# Interface chemistry of a minibinder against glutamyl-tRNA amidotransferase

The target is a bacterial glutamyl-tRNA amidotransferase, possibly a single domain of the protein. Its site is a helical surface on which methionines and tyrosines lie among polar and charged side chains.

Target sequence: MELLEKIQKDYIQSMKEKDEIKASVLNMLRSQIKYKEIELKNVKNELEESDLIEIIRKEIKKREEAIEMYKQVGRQDLLSKEEKELEILKSYLPKLPSEEEIKAEIEKIIHETGAKDKKDFGKVMKFAMEKFKGIVDGAKIKEIVESILK

The binder has 80 residues and initially meets the site through its first helix.

Starting sequence: SRRERQRKFWRILVQQLKRFALELELYVEEGPDPRRARRRLRALRREARALRAAGSDDPAAQAELQQAIDLLIDIAAMLQ

This is the structural model for those sequences.
């Protein structure tokens, strides 16, 4: 899997370059990946790229929440490290579709399923979550589906 | 409210502690520098004690703090 190999390679390189922030972020990802591999092995599943993307997105969300809180409490001294970590994490995600592209795909799902209103929300969400599995945050998908299905 | 904001701030600090503990665990397992690992462990344990002393009435945050502390204990055992 290319994404996992890139993370491992970049970790080794960051240690050689003594880039402590990048090494720390990548080591944390490697730790989370290890725990996910153990979990999957217990149910006889293998690690997929979508599992890695989900891990990365969760770590991004944690940094975004920390950055927002540090701004609210005036801890500017903590912001630069978190912002650098956030940028490193984002660099490992595949190119995201634009909001317009996401809406277009959801509208196609609505048309193909015959969905018309809120009663069809669960059906549309099921197909949209599968289509964007590991690419777009489920909360973002929900927001867009809710804006379209009234 | 101020109370809800304070709870969220403590939860974020506990999440950061747990993140650093997970990083240290893997660092120790791969074993490149045990003196550096012990110094970092001591710093994280000081942070854990400060967070516990400050306290929180949020049961989820307290449970997460205990998880981080348990991990630091495991790391200490790995370094002996």

All structures and binding outcomes described here are predicted from models of the complex, not measured. Each trial is compared with the parent sequence, the best design up to that point, and its mutations are carried forward only if it ranks better.

## Contacts along the first helix

In trial 1, F9L+L22Q ranks far better and becomes the parent sequence. Binder Leu9 rests against target Met69 and Tyr70, as the phenylalanine did. Binder Gln22 keeps the leucine's contact with target Tyr35, adding a hydrogen bond to Gln32 and a backbone hydrogen bond with Ser31. An amide may suit this polar patch, although either mutation could account for the gain.

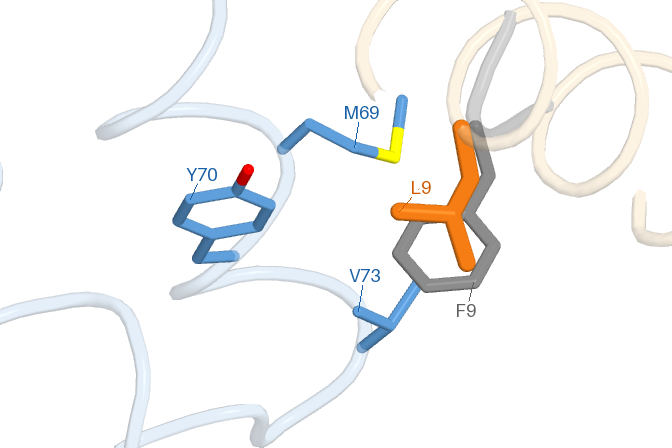
F9L beside target Met69, Tyr70 and Val73, with the old side chain in gray, the new one in orange and target residues in blue. Here and below, any dashes link polar atoms that lie close in one sampled model; the text goes by what most predictions agree on, which may be fewer bonds.

Trial 2, Q15H+Q22R, is computed to be unfavorable. Binder position 15 makes no stable contact in either form, and Arg22 reproduces the glutamine's interactions with target Ser31, Gln32 and Tyr35. The contacts leave the decline unexplained.

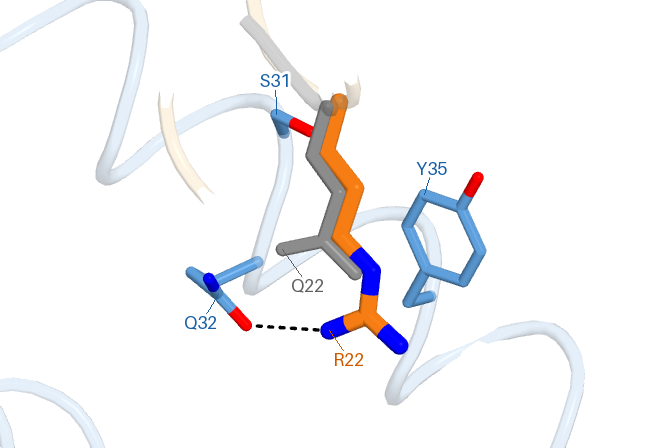
Q22R with target Ser31, Gln32 and Tyr35.

With I12V+E23T, trial 3 ranks worse. Binder Val12 exchanges contact with target Met69 for Glu65, while Thr23 lies against target Asn27 and Met28 without the glutamate's hydrogen bond to Ser24. The salt bridge from binder Arg19 to target Glu85 also disappears. Both new side chains are shorter, so reduced reach is a plausible cause.

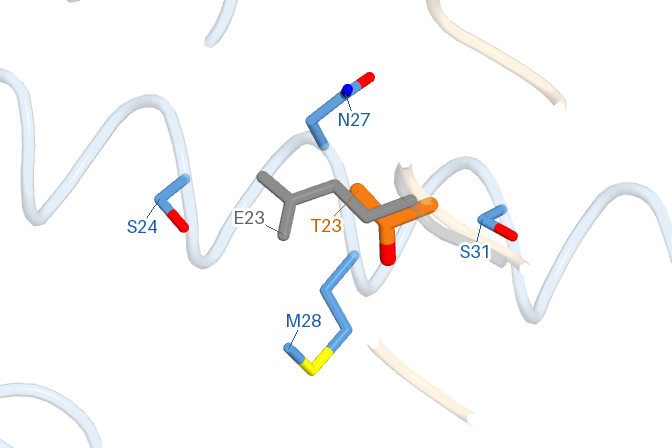
E23T among target Ser24, Asn27, Met28 and Ser31.

R5I+L26F is computed to be favorable in trial 4 and joins the parent sequence. Binder Ile5, like the arginine before it, only grazes the target. Binder Phe26 extends the leucine's footprint on target Arg30 and Ser31 to Asn27 and Lys34. Elsewhere, binder Glu23 gains a hydrogen bond to target Asn27, and binder Tyr27 and Arg36 settle against target Met15. This broader coverage may outweigh the accompanying loss of binder Gln22's contacts.

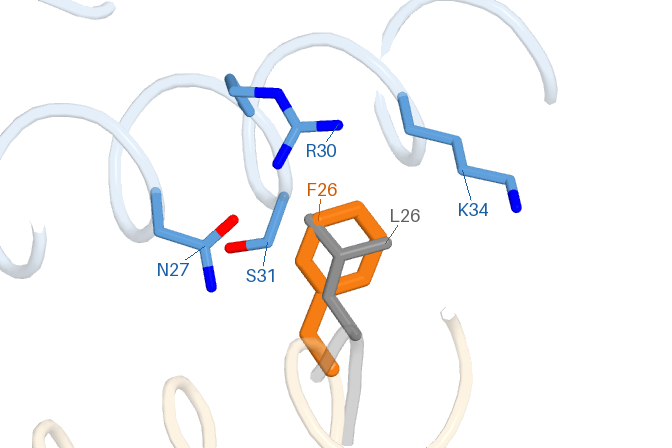
L26F against target Asn27, Arg30, Ser31 and Lys34.

## The center of the site and its flanks

Trial 5 introduces E23D+R39P and ranks far worse. In the parent sequence, binder Glu23 hydrogen-bonds to target Asn27, and Arg39 in the binder's second helix pairs with target Glu20. The variant cannot be placed reliably on the target, so its contacts are unknown. Proline may disrupt the helix, and aspartate has less reach than glutamate.

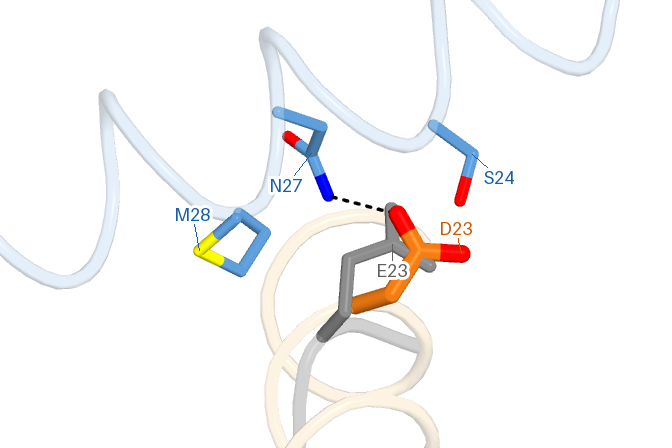
The site of E23D, with target Ser24, Asn27 and Met28.

In trial 6, I5V+E23N ranks worse. Binder Val5 remains peripheral, whereas Asn23 forms hydrogen bonds with target Ser24, Asn27 and the Met28 backbone. These additions may fail to offset the missing negative charge or the loss of packing between binder Phe20 and target Met28.

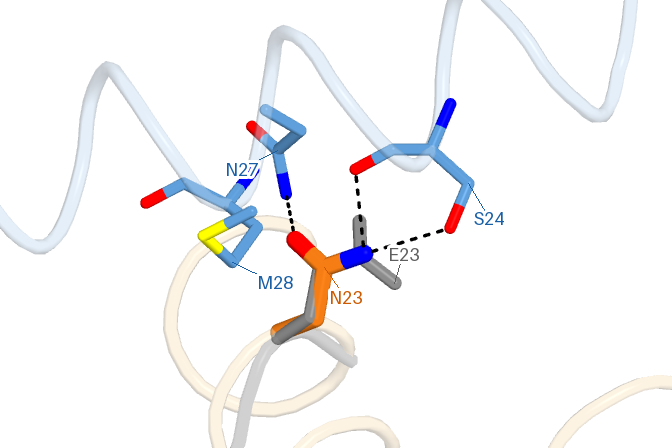
E23N beside target Ser24, Asn27 and Met28.

The R19Y+E30D variant of trial 7 is computed to be unfavorable. Binder Tyr19 removes a positive charge from near target Arg63 and contacts Met28, while binder Asp30 retains the salt bridge to target Arg30. Both look harmless locally, but binder Gln16 loses its hydrogen bond to target Tyr70, suggesting a cost farther along the helix.

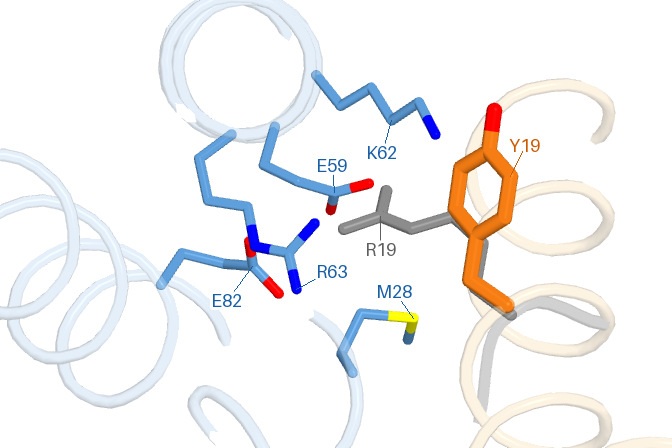
R19Y with target Met28, Glu59, Lys62, Arg63 and Glu82.

For F20I+F26L in trial 8, the ranking is essentially unchanged, and the parent sequence is retained. Binder Ile20 only brushes target Met28, and binder Leu26 covers just target Arg30 and Ser31. Contacts with target Met15 and binder Arg36's salt bridge are lost, but binder Gln22 recovers its hydrogen bonds and Ile5 reaches target Gln72. These changes may cancel, which cautions against crediting trial 4 to Phe26 alone.

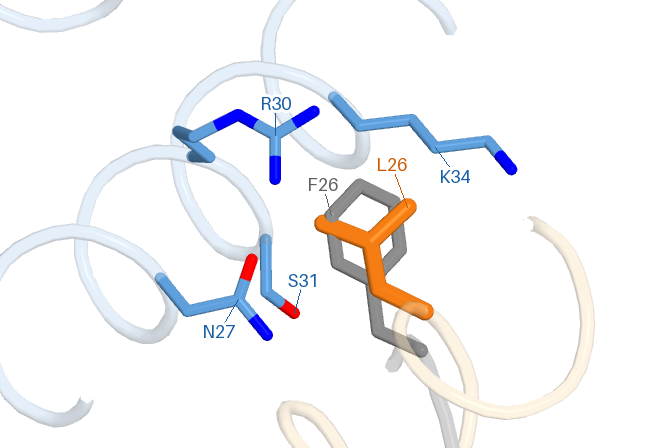
F26L beside target Asn27, Arg30, Ser31 and Lys34.

Trial 9, I12V+F26Y, is computed to be strongly unfavorable. Binder Val12 keeps the isoleucine's partners, but Tyr26 loses target Asn27 and Lys34, and binder Gln16 no longer bonds to target Tyr70. The added hydroxyl may be difficult to accommodate, though the smaller valine could contribute.

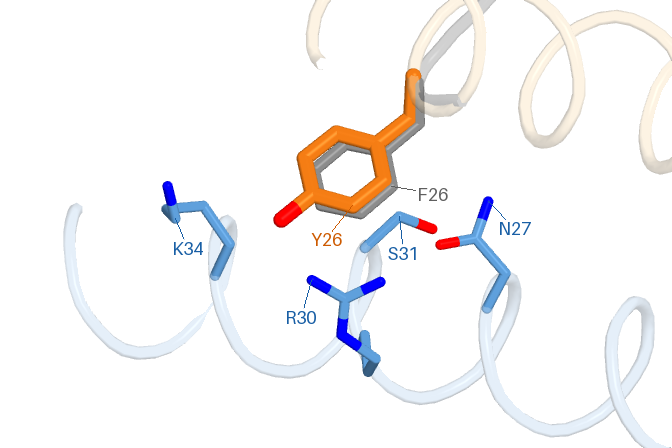
F26Y with target Asn27, Arg30, Ser31 and Lys34.

## The second helix and adjoining contacts

R36V+R39H ranks worse in trial 10. Both binder arginines form salt bridges with target Glu20 in the parent sequence, and Arg36 also lies against target Met15. Neither replacement maintains a contact, which suggests that reaching this acidic patch from the second helix takes long, positively charged side chains.

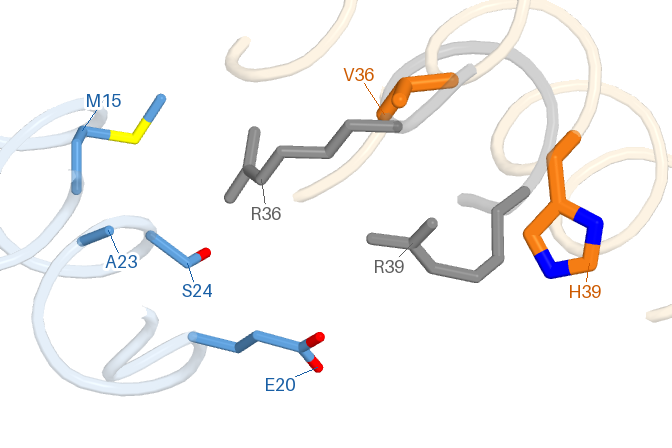
R36V+R39H near target Met15, Glu20, Ala23 and Ser24.

Trial 11 combines E30D+R36N and is computed to be unfavorable. Binder Asp30 still pairs with target Arg30, whereas binder Asn36 gives up target Met15 and Glu20. Losing the arginine is the more visible explanation, but both variants carrying Asp30 rank worse, so that shortening may matter too.

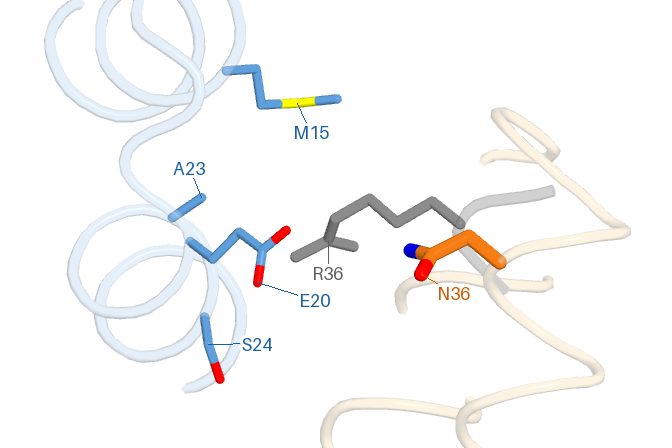
R36N near target Met15, Glu20, Ala23 and Ser24.

In trial 12, E23D+F26L ranks far worse. Binder Asp23 hydrogen-bonds to target Asn27 and the Met28 backbone, yet neither it nor binder Phe20 packs against that methionine. Binder Leu26 covers less surface, and contacts with target Met15 vanish as binder Gln22 re-engages. Because leucine is tolerated in trial 8, aspartate is the likelier liability.

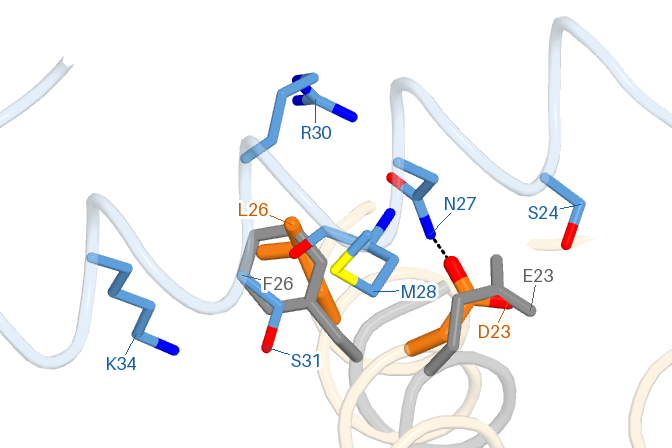
E23D+F26L with target Ser24, Asn27, Met28, Arg30, Ser31 and Lys34.

I5V+E23F, in trial 13, is computed to be highly unfavorable. Binder Val5 again makes only glancing contact. Binder Phe23 lies against target Met15, Ala23, Ser24 and Asn27 but cannot supply the glutamate's hydrogen bond. The ring appears to shift the pose: binder Gln16, Phe20 and Phe26 lose target Tyr70, Met28 and Arg30, respectively, and the latter two binder residues find new partners.

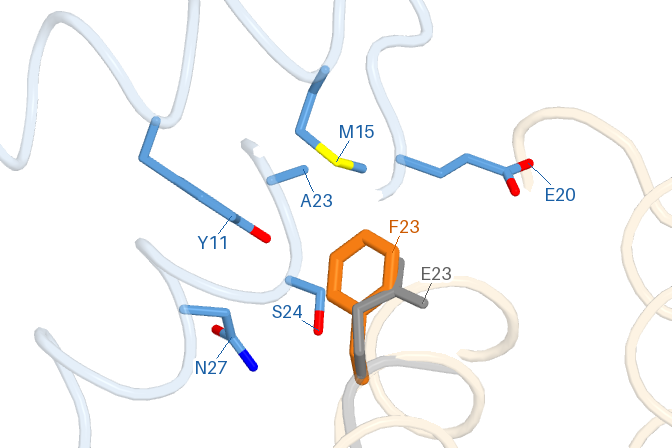
E23F, with the old binder superimposed on the new pose, near target Met15, Ala23, Ser24 and Asn27.

With F26Y+R39Y, trial 14 ranks far worse. Binder Tyr26 keeps the phenylalanine's partners this time, but Tyr39 forfeits the salt bridge to target Glu20, and binder Tyr27 and Arg36 leave target Met15. Both Tyr26 variants fall sharply despite differing contacts, perhaps reflecting the cost of burying a hydroxyl without a partner.

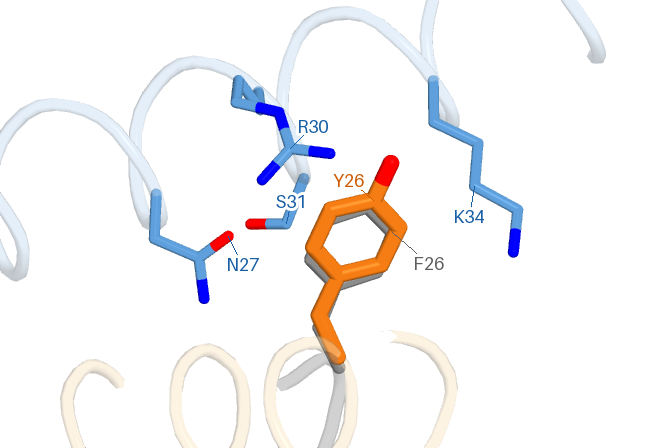
F26Y against target Asn27, Arg30, Ser31 and Lys34.

## The surface around target Tyr70

Trial 15, I12W+F20S, ranks worse. Binder Trp12 adds contact with target Lys62 and a hydrogen bond to Tyr70, while binder Arg19 pairs with target Glu59 but approaches the like-charged Lys62. Binder Ser20 loses target Met28, and binder Gln16 loses its bonds to target Tyr70 and Glu82. The larger ring apparently does not compensate for these losses.

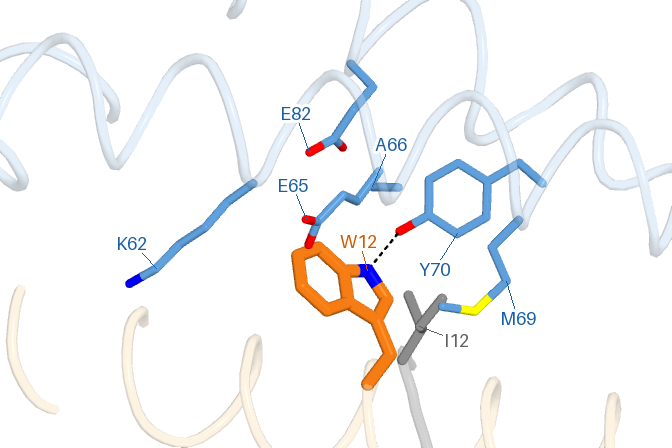
I12W among target Lys62, Glu65, Ala66, Met69, Tyr70 and Glu82.

In trial 16, Q16R is computed to be favorable and is carried forward. Binder Arg16 replaces the glutamine's hydrogen bonds to target Tyr70 and Glu82 with salt bridges to Glu82 and Glu85, and binder Phe20 gains contact with target Ser24. The improvement belongs to this single mutation, probably because its long, cationic side chain complements both carboxylates.

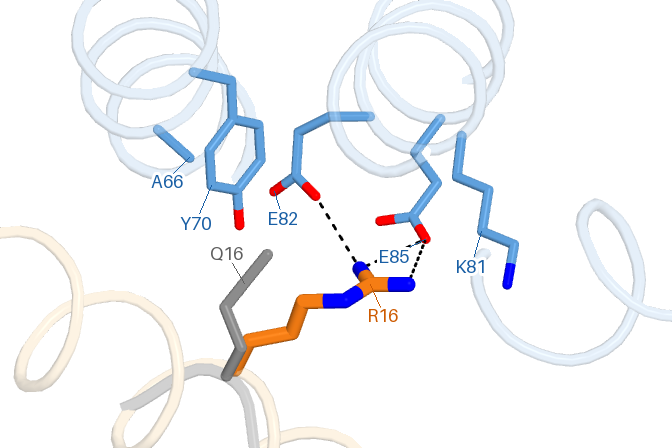
Q16R with target Ala66, Tyr70, Lys81, Glu82 and Glu85.

## Side-chain preferences across the interface

The best design overall carries R5I+F9L+Q16R+L22Q+L26F. It ranks far better than the start, and its interface is predicted with confidence.

Final sequence: SRREIQRKLWRILVQRLKRFAQELEFYVEEGPDPRRARRRLRALRREARALRAAGSDDPAAQAELQQAIDLLIDIAAMLQ

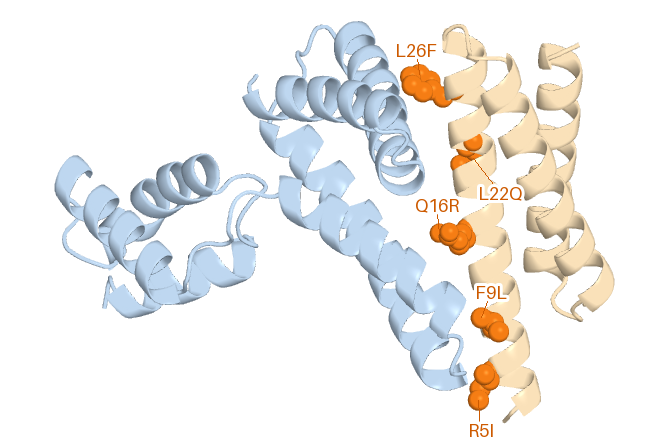
The final complex, with the target in pale blue, the binder in pale orange and side chains that differ from the start as orange spheres.

The predictions favor aliphatic side chains at binder positions 9 and 12, against target Met69 and Tyr70, with binder Ile5 at the margin. In the center they favor binder Glu23, bonded to target Asn27, flanked by binder Phe20 over target Met28 and binder Phe26 over target Arg30 and Ser31. Isoleucine at 20 together with leucine at 26 serves about equally well. Binder Gln22 is retained but is not among the final contacts.

Around this core, the models favor complementary charges: binder Arg16 opposite target Glu82 and Glu85, binder Glu30 opposite target Arg30, and second-helix arginines, notably Arg36, opposite target Glu20.

They disfavor variants that replace binder Glu23, put tyrosine at 26 or valine at 12, or remove Arg36 or Arg39, although all these warnings rest on paired mutations. Extra hydrogen bonds do not ensure better predicted binding when neighboring packing is lost.